# An antibody Fv against muconolactone Delta-isomerase

The surface that this antibody covered on muconolactone Delta-isomerase from Actinomycetes was mostly helical, with a few loop residues alongside. It offered a mixture of charged, aliphatic and aromatic side chains.

Target sequence: MARFAVRMEVDLPADMDPDAKADLLAREKAWSQQWQRSGEWVSIWRCVGEYANLSIFEVRDNEQLHEILWGLPLFPYMTMQVTPLATHPSDIHA

Starting Fv: VH: EVQLVESGGGLVQPGGSLRLSCAASGFTSSYYDSTWVRQAPGKGLEWIGYISGVDGKTYYASWAKSRSTISRDTSKNTVYLQMGSLRAEDMAVYYCARDGSELVHLLYAWGQGTTVTVSS VL: AIRMTQSPSSFSASTGDRVTITCQASESSSIGLSWYQQKPGKAPKLLIYYIDNLLSGVPSRFSGSGSGTDFTLTISSLQPEDFATYYCAQLYIYPDYQLVFGGGTKVEIK

Backbone model:
């Protein structure tokens, strides 16, 4: 398994129809929740004060992470930063 | 209730072209992914291509790339398939399909199909 | 090129039989495999998504299983309305969107 931290910043058009926006966000949520239920999307946190999240992934490989991110309905409106992670020797849970 | 209705089928001559429409109703937006699939008489399902509801990017089966164009009119919630250089093997029922709100990237909703016949 | 090998291509069965249909993908996908049912003259219908999730309204006698590249659709006790053609399909998103169908399995009355 490979572990990653991913910061996803979202920038939606200000003039989006409210019903269309709600529908798009519902599709985004469903995609994320599918991967959370299956365990690849370990956690998702609101970046305080920003329309952004910081998420932790545990995936098979780079290709699996990329397919999950690429499949996000909001992907065209996102800027992402991907940080590969390793076990830290100070971790008391390792 | 969501519905997809294909239209534009009929008799075409070899070397000609087709332009099919897929009109959607009952969807709250045009942000859904749309897919074209065909089925020749007595044969299986064959993927033609895809258009993203969000950014309009298109992808095609390798056999379809050189002679097919998928496009959309978001104001009409309608997706189109245009295909040229038609041959006998293009005779088929042509389906459109869309994903759903909770069924992202799946072929949840299907039209009933439109038939294209290629004269010999 | 990515291939889906679906087996068998057809077979005869009786009402009440346990039916098993298999699909093998040449490459794995993150999305997981879906199953479709098609009756003559009708559009396909989604039955199962993400390997083993039944679509709302699909009878519980249908089940999906599998992992990696090997997948199975099972009908625990075949009913008259289940005589149809079944297709598996796998979606690949990267590098390009690509949907690949199996060749289909026709379930016929014995």
């Amino acid at each position: 398994m490979a572990r990653f931290a991913v910061r996803m910043e979202v920038d939606l058009p200000a003039d989006m129809d409210p019903d269309a926006k709600a529908d798009l966000l519902a599709r985004e949520k469903a995609w994320s929740q599918q991967w959370q239920r299956s365990g690849e999307w370990v956690s998702i946190w609101r970046c305080v004060g920003e329309y952004a999240n910081l998420s932790i992934f545990e995936v098979r490989d780079n290709e699996q992470l990329h397919e999950i991110l690429w499949g996000l309905p909001l992907f065209p409106y996102m800027t992402m930063q991907v940080t590969p992670l390793a076990t830290h020797p100070s971790d008391i849970h390792a | 209730e969501v519905q997809l209705v294909e239209s534009g089928g009929g008799l075409v001559q070899p070397g000609g072209s087709l332009r099919l429409s897929c009109a959607a109703s009952g969807f709250t937006s045009s942000y859904y992914d749309s897919t074209w699939v065909r089925q020749a008489p007595g044969k299986g399902l064959e993927w033609i291509g895809y258009i993203s509801g969000v950014d309009g990017k298109t992808y095609y089966a390798s056999w379809a790339k050189s002679r097919s164009t998928i496009s959309r009119d978001t104001s009409k919630n309608t997706v189109y398939l245009q295909m040229g250089s038609l041959r006998a093997e293009d005779m088929a029922v042509y389906y459109c399909a869309r994903d759903g709100s909770e069924l992202v990237h799946l072929l949840y909703a299907w039209g009933q199909g439109t038939t294209v016949t290629v004269s010999s | 090129a990515i291939r889906m090998t679906q087996s068998p291509s057809s077979f005869s069965a009786s009402t009440g039989d346990r039916v098993t249909i298999t699909c093998q993908a040449s490459e794995s996908s993150s999305i997981g495999l879906s199953w479709y049912q098609q009756k003559p003259g009708k559009a396909p219908k989604l039955l199962i998504y993400y390997i083993d999730n039944l679509l709302s309204g699909v009878p519980s006698r249908f089940s999906g299983s599998g992992s990696g590249t090997d997948f199975t659709l099972t009908i625990s006790s075949l009913q008259p309305e289940d005589f149809a053609t079944y297709y598996c399909a796998q979606l690949y998103i990267y590098p390009d969107y690509q949907l690949v169908f199996g060749g289909g399995t026709k379930v016929e009355i014995k």

All structures and binding outcomes were computational predictions, not experimental measurements. Residues were numbered sequentially along each chain, without an antibody numbering scheme. Each candidate was built from, and compared with, the best design so far, called the parent.

## Heavy-chain Y31H, D99Y and G100S with light-chain I31V

The first candidate combined heavy-chain Y31H, D99Y and G100S with light-chain I31V and scored far below the starting design. In the parent, heavy-chain Tyr31 lay against target Met16, Ala20 and Leu24, and heavy-chain Asp99 formed a salt bridge with target Arg27. The candidate could not be placed reliably on the target. Removing the acidic partner of Arg27 was a plausible cause, but the four replacements could not be judged separately.

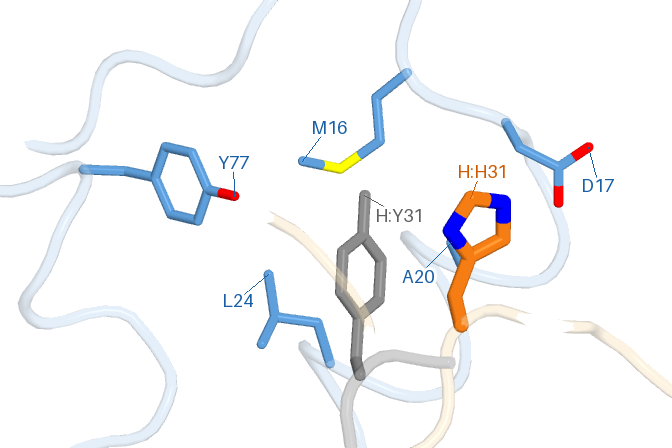
Heavy-chain Y31H near target Met16, Asp17, Ala20, Leu24 and Tyr77, with the old side chain gray, the new one orange and target residues blue. Throughout, dashed lines are the polar contacts of just the one model drawn; the description keeps to bonds found in a majority of the models.

## Heavy-chain Y32G, G100T and V104P with light-chain I93F

Heavy-chain Y32G, G100T and V104P, together with light-chain I93F, gave a better predicted binder, which became the parent. Light-chain Phe93 kept the isoleucine's contacts with target Trp70 and Gly71, reached Trp31 as well, and made a backbone hydrogen bond to Glu67. An aromatic ring plausibly suited this tryptophan-rich patch.

In the heavy chain, Gly32 gave up the tyrosine's hydrogen bond to target Asp23, while Thr100 gained a backbone hydrogen bond to target Arg27. Pro104 rested on target Ala30 and Trp31, where valine had met Arg27 and Trp31. No single replacement could take the credit.

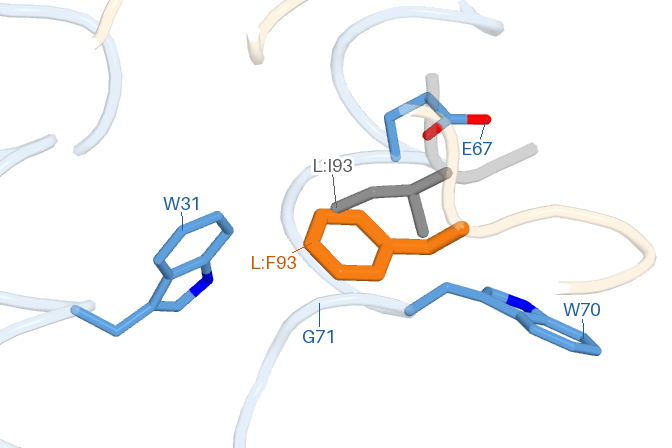
Light-chain I93F with target Trp31, Glu67, Trp70 and Gly71.

## Heavy-chain V54I and S101E with light-chain S29G and F93T

With heavy-chain V54I and S101E and light-chain S29G and F93T, the candidate scored far below the new parent. These replacements removed the ring of light-chain Phe93 and the hydroxyl of light-chain Ser29, which had hydrogen-bonded to target Asp61. Either loss might have mattered, but modelling produced no trustworthy complex to inspect.

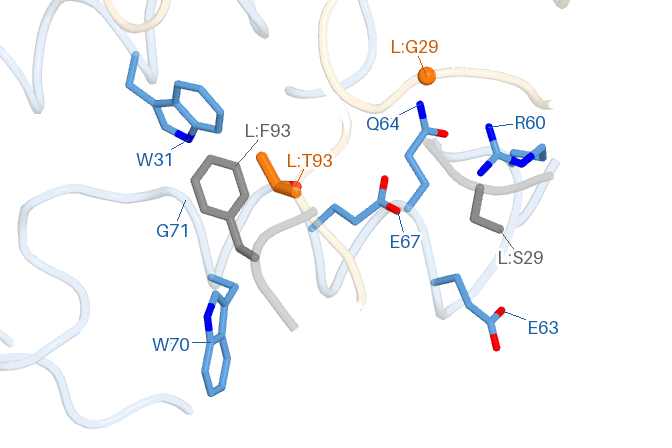
Light-chain F93T and S29G among target residues including Trp31, Glu63, Glu67 and Trp70.

## Heavy-chain G32L

Heavy-chain G32L alone made a far poorer predicted binder. Glycine had only grazed target Arg27, and with leucine the binding arrangement was uncertain. The contacts did not explain the result. The remodelled loops may have depended on glycine's flexibility, although the starting design had accommodated tyrosine here.

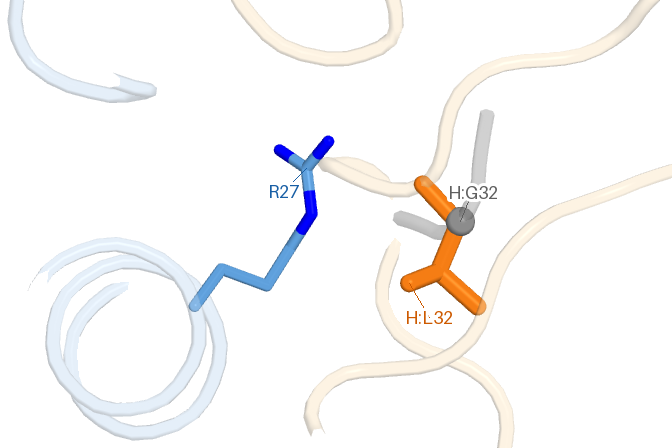
Heavy-chain G32L beside target Arg27.

## Light-chain Y94D

The light-chain Y94D candidate scored about level with the parent and was not kept. Like tyrosine, aspartate lay against target His66 and Trp70, and it added a hydrogen bond to His66. Backbone hydrogen bonds to target Glu67 and Arg27 disappeared, so gains and losses may have cancelled.

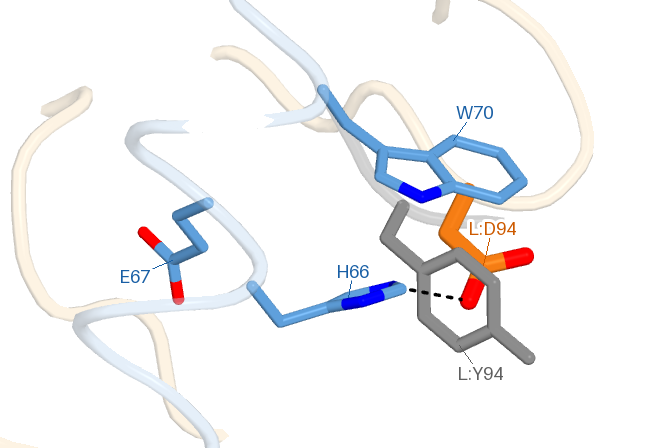
Light-chain Y94D with target His66, Glu67 and Trp70.

## Heavy-chain D99W and T100Q with light-chain S29R and F93N

Combining heavy-chain D99W and T100Q with light-chain S29R and F93N produced a far poorer predicted binder. The candidate lacked both the heavy-chain carboxylate that had paired with target Arg27 and the light-chain ring that had covered target Trp31, Trp70 and Gly71. Those losses were reasonable suspects, though no dependable model of the complex emerged.

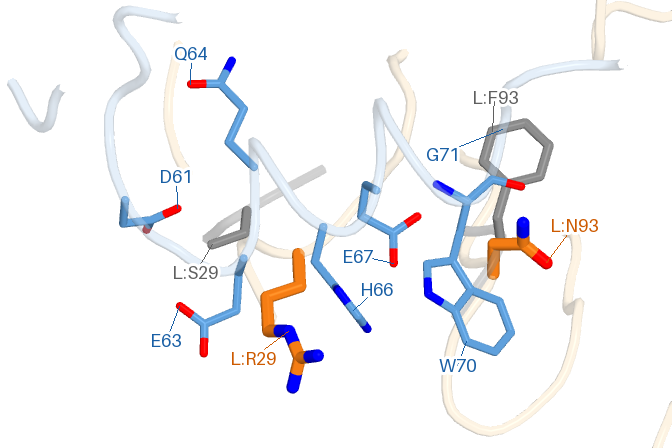
Light-chain F93N and S29R, overlaid on the parent's pose, near target Asp61, Glu63, Glu67 and Trp70.

## Heavy-chain Y31P

Heavy-chain Y31P scored below the parent. Tyrosine had leaned on target Ala20, whereas proline made no consistent contact, and nearby heavy-chain Ser29 lost its hydrogen bond to target Asp23. Proline's short reach and constrained backbone probably weakened this loop's modelled hold on the helix.

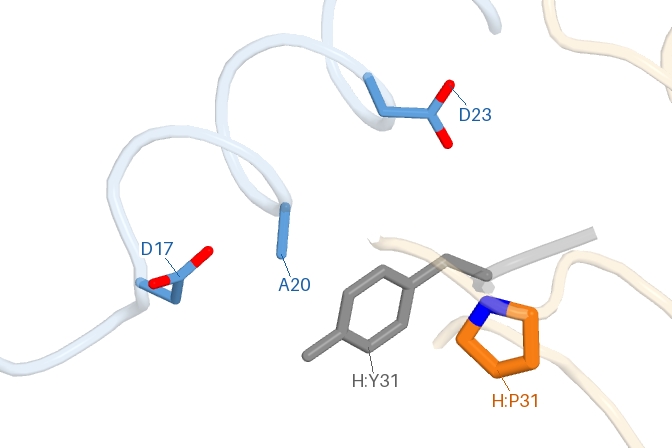
Heavy-chain Y31P with target Asp17, Ala20 and Asp23.

## Heavy-chain P104T

Heavy-chain P104T resulted in a far poorer predicted binder. Proline had sat against target Ala30 and Trp31, while threonine hydrogen-bonded to the backbone of target Arg27 and touched Pro73. The first heavy-chain binding loop gained contacts, but light-chain Phe93 and Tyr94 lost their backbone hydrogen bonds to target Glu67. This suggested that the Fv had shifted, and that the new contacts were worth less than those they displaced.

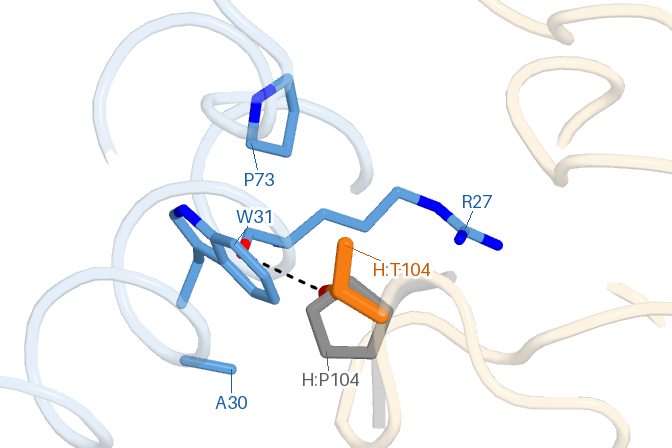
Heavy-chain P104T with target Arg27, Ala30, Trp31 and Pro73.

## Light-chain Y92R

Light-chain Y92R scored above the parent and was carried forward. Tyrosine had pressed against target Glu67, which arginine only brushed in this model. Elsewhere, light-chain Ser28 gained a hydrogen bond to target Arg60, light-chain Pro95 gained a backbone hydrogen bond to target Trp70, and heavy-chain Tyr31 met target Asp23. Heavy-chain Thr100 lost its bond to target Arg27. A positive charge near Glu67 may have helped, since electrostatic attraction does not require close packing.

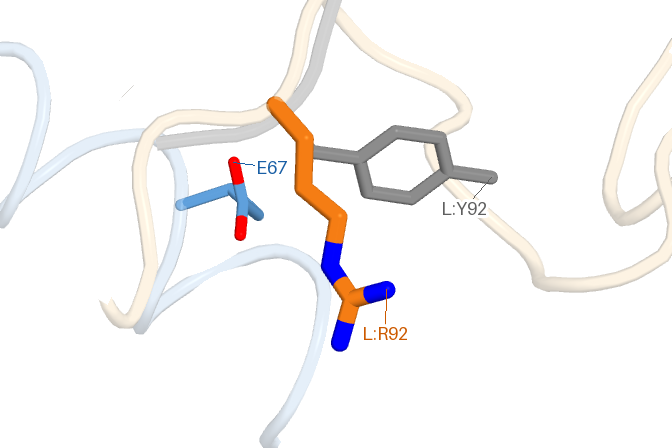
Light-chain Y92R beside target Glu67.

## Heavy-chain D99R with light-chain Y49F, F93W and Y94W

The candidate carrying heavy-chain D99R and light-chain Y49F, F93W and Y94W scored far below the parent. D99R put a positive charge where aspartate had paired with target Arg27, which would be expected to cause repulsion. The bulkier light-chain rings might also have crowded target Trp70. With no reliable placement of the Fv, neither explanation could be checked.

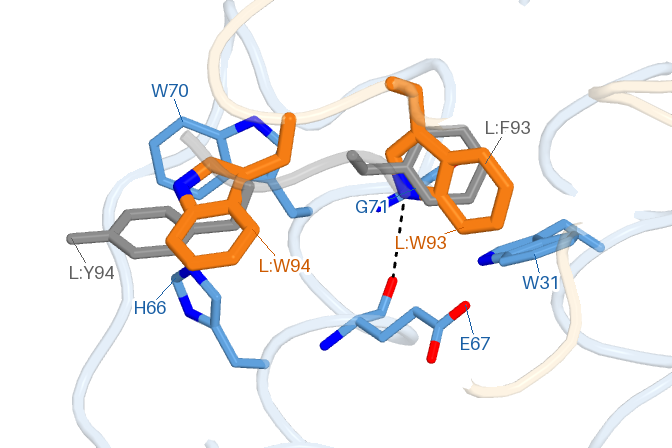
Light-chain F93W and Y94W with target Trp31, His66, Glu67, Trp70 and Gly71.

## Light-chain F93L

On its own, light-chain F93L gave a poorer predicted binder. Leucine still touched target Trp31 and made a backbone hydrogen bond to Trp70, but lacked phenylalanine's packing against Trp70 and Gly71. Heavy-chain Tyr31 also lost contact with target Asp17, Asp19 and Asp23. This single replacement suggested that hydrophobicity was not enough at light-chain position 93, and that the ring's breadth mattered.

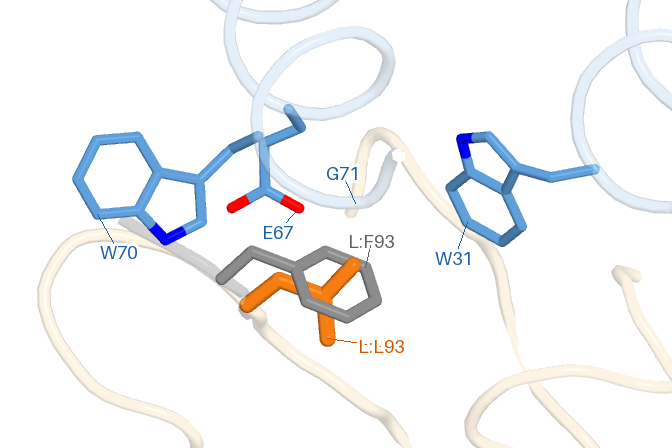
Light-chain F93L with target Trp31, Glu67, Trp70 and Gly71.

## Heavy-chain H105Y

Heavy-chain H105Y yielded a better predicted binder, which took over as parent. Histidine had touched target Trp31 and hydrogen-bonded to the backbone of target Gly71. Tyrosine did both and also lay against Gly71, so the larger ring probably filled the site better while still supplying a donor. Heavy-chain Asp33 gained a salt bridge to target Arg27, although heavy-chain Pro104 lost its contact with target Trp31.

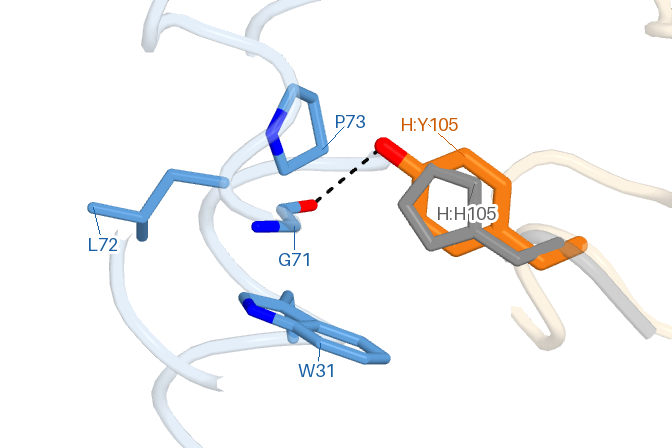
Heavy-chain H105Y with target Trp31, Gly71, Leu72 and Pro73.

## Heavy-chain Y31R

The heavy-chain Y31R candidate scored below the parent. Tyrosine had hydrogen-bonded to target Asp17 and stretched along Asp19, Ala20 and Asp23. Arginine formed a salt bridge with Asp17 and kept Ala20 and Asp23, but lost Asp19. A charge pair from a flexible side chain apparently did not make up for the fit of the flat ring, even on an acidic patch.

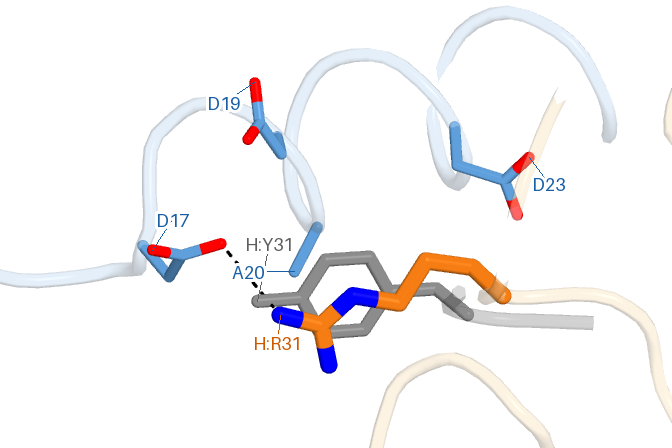
Heavy-chain Y31R with target Asp17, Asp19, Ala20 and Asp23.

## Heavy-chain Y105E with light-chain L55A, R92Y and F93I

Heavy-chain Y105E joined light-chain L55A, R92Y and F93I in a far poorer predicted binder. Heavy-chain Glu105 kept none of tyrosine's contacts with target Trp31 and Gly71. In the light chain, Arg92 had by now formed a salt bridge with target Glu67, whereas Tyr92 found no lasting partner. Light-chain Ile93 no longer packed against target Trp70 or Gly71, and light-chain position 55 had no steady contact before or after. The drop probably reflected several of these losses together.

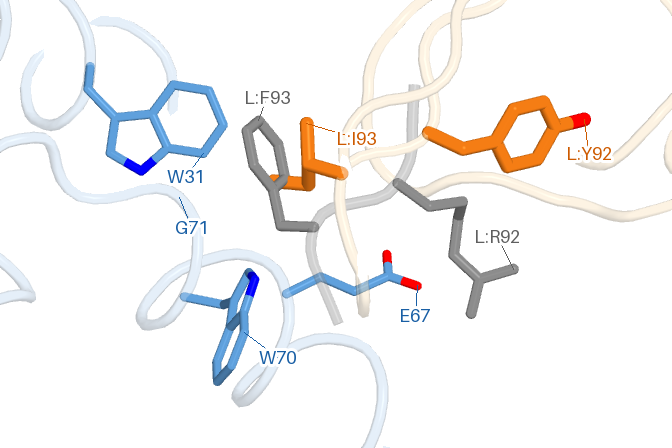
Light-chain F93I and R92Y with target Trp31, Glu67, Trp70 and Gly71.

## Heavy-chain S101E

With heavy-chain S101E, the candidate scored about the same as the parent, which was retained. Serine had skimmed target Asp23, Ala26, Arg27 and Ala30. Glutamate settled against Ala26 but brought its negative charge close to Asp23, so added packing may have been offset by repulsion.

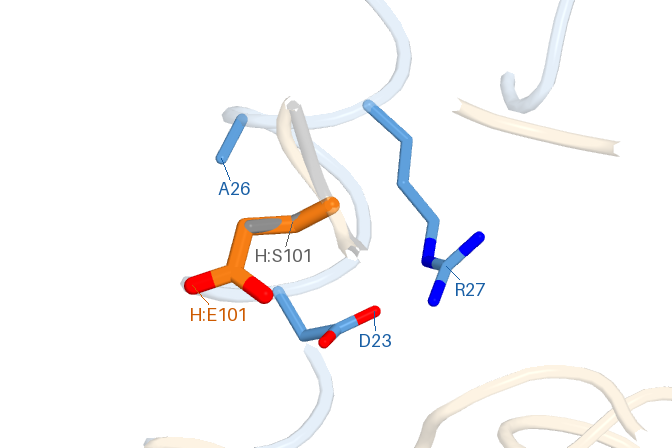
Heavy-chain S101E with target Asp23, Ala26 and Arg27.

## Light-chain Y94Q

Light-chain Y94Q scored below the parent. Glutamine kept tyrosine's contact with target His66 and added a hydrogen bond there, but lost the contact with Trp70 and the backbone bond to Glu67. Light-chain Pro95 also lost its bond to target Trp70. In an earlier parent, aspartate at position 94 had preserved the Trp70 contact at no clear cost, which pointed to Trp70 as the likely difference.

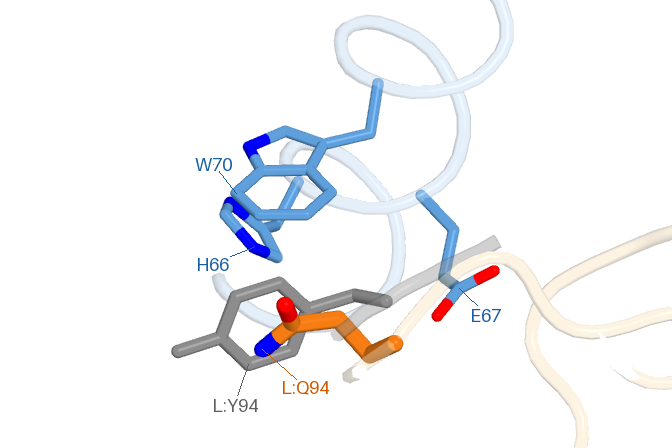
Light-chain Y94Q with target His66, Glu67 and Trp70.

## The final design and what the target favored

The best design was the candidate that introduced heavy-chain H105Y. It also carried heavy-chain Y32G, G100T and V104P and light-chain Y92R and I93F. It was a far better predicted binder than the starting Fv, and its interface was modelled with confidence.

Final Fv: VH: EVQLVESGGGLVQPGGSLRLSCAASGFTSSYGDSTWVRQAPGKGLEWIGYISGVDGKTYYASWAKSRSTISRDTSKNTVYLQMGSLRAEDMAVYYCARDTSELPYLLYAWGQGTTVTVSS VL: AIRMTQSPSSFSASTGDRVTITCQASESSSIGLSWYQQKPGKAPKLLIYYIDNLLSGVPSRFSGSGSGTDFTLTISSLQPEDFATYYCAQLRFYPDYQLVFGGGTKVEIK

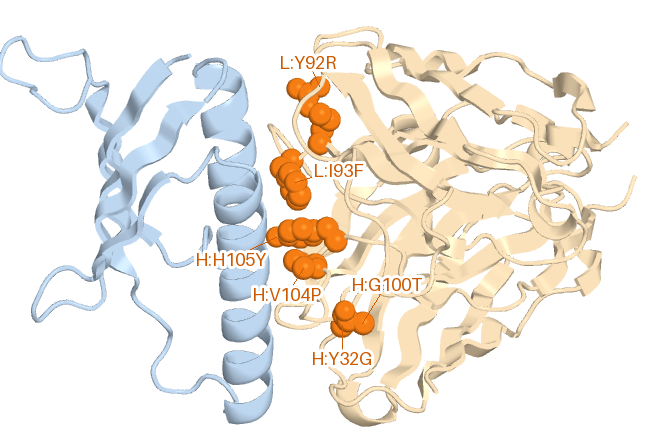
The whole final complex, with the target pale blue, the binder pale orange and side chains that differ from the start as orange spheres.

The predictions favored aromatic coverage of target Trp31, Trp70 and Gly71. Phenylalanine suited light-chain position 93, and tyrosine suited heavy-chain position 105, where it also bonded to the target backbone. Light-chain Ile31 and Tyr50 extended the coverage to target Trp35, while light-chain position 94 appeared to need a side chain that stayed against target Trp70.

Around this patch, the favored design paired opposite charges: heavy-chain Asp33 and Asp99 with target Arg27, and light-chain Arg92 with target Glu67. Every candidate that replaced Asp99 scored far below its parent, though always with other replacements present. In the heavy-chain loops, the predictions also preferred tyrosine at 31, glycine at 32 and proline at 104.

The replacements to avoid, by these predictions, were proline or arginine at heavy-chain 31, leucine at heavy-chain 32, threonine at heavy-chain 104, leucine at light-chain 93 and glutamine at light-chain 94. A new hydrogen bond or salt bridge was not enough by itself, and the models generally favored keeping the packing against the target's helices intact.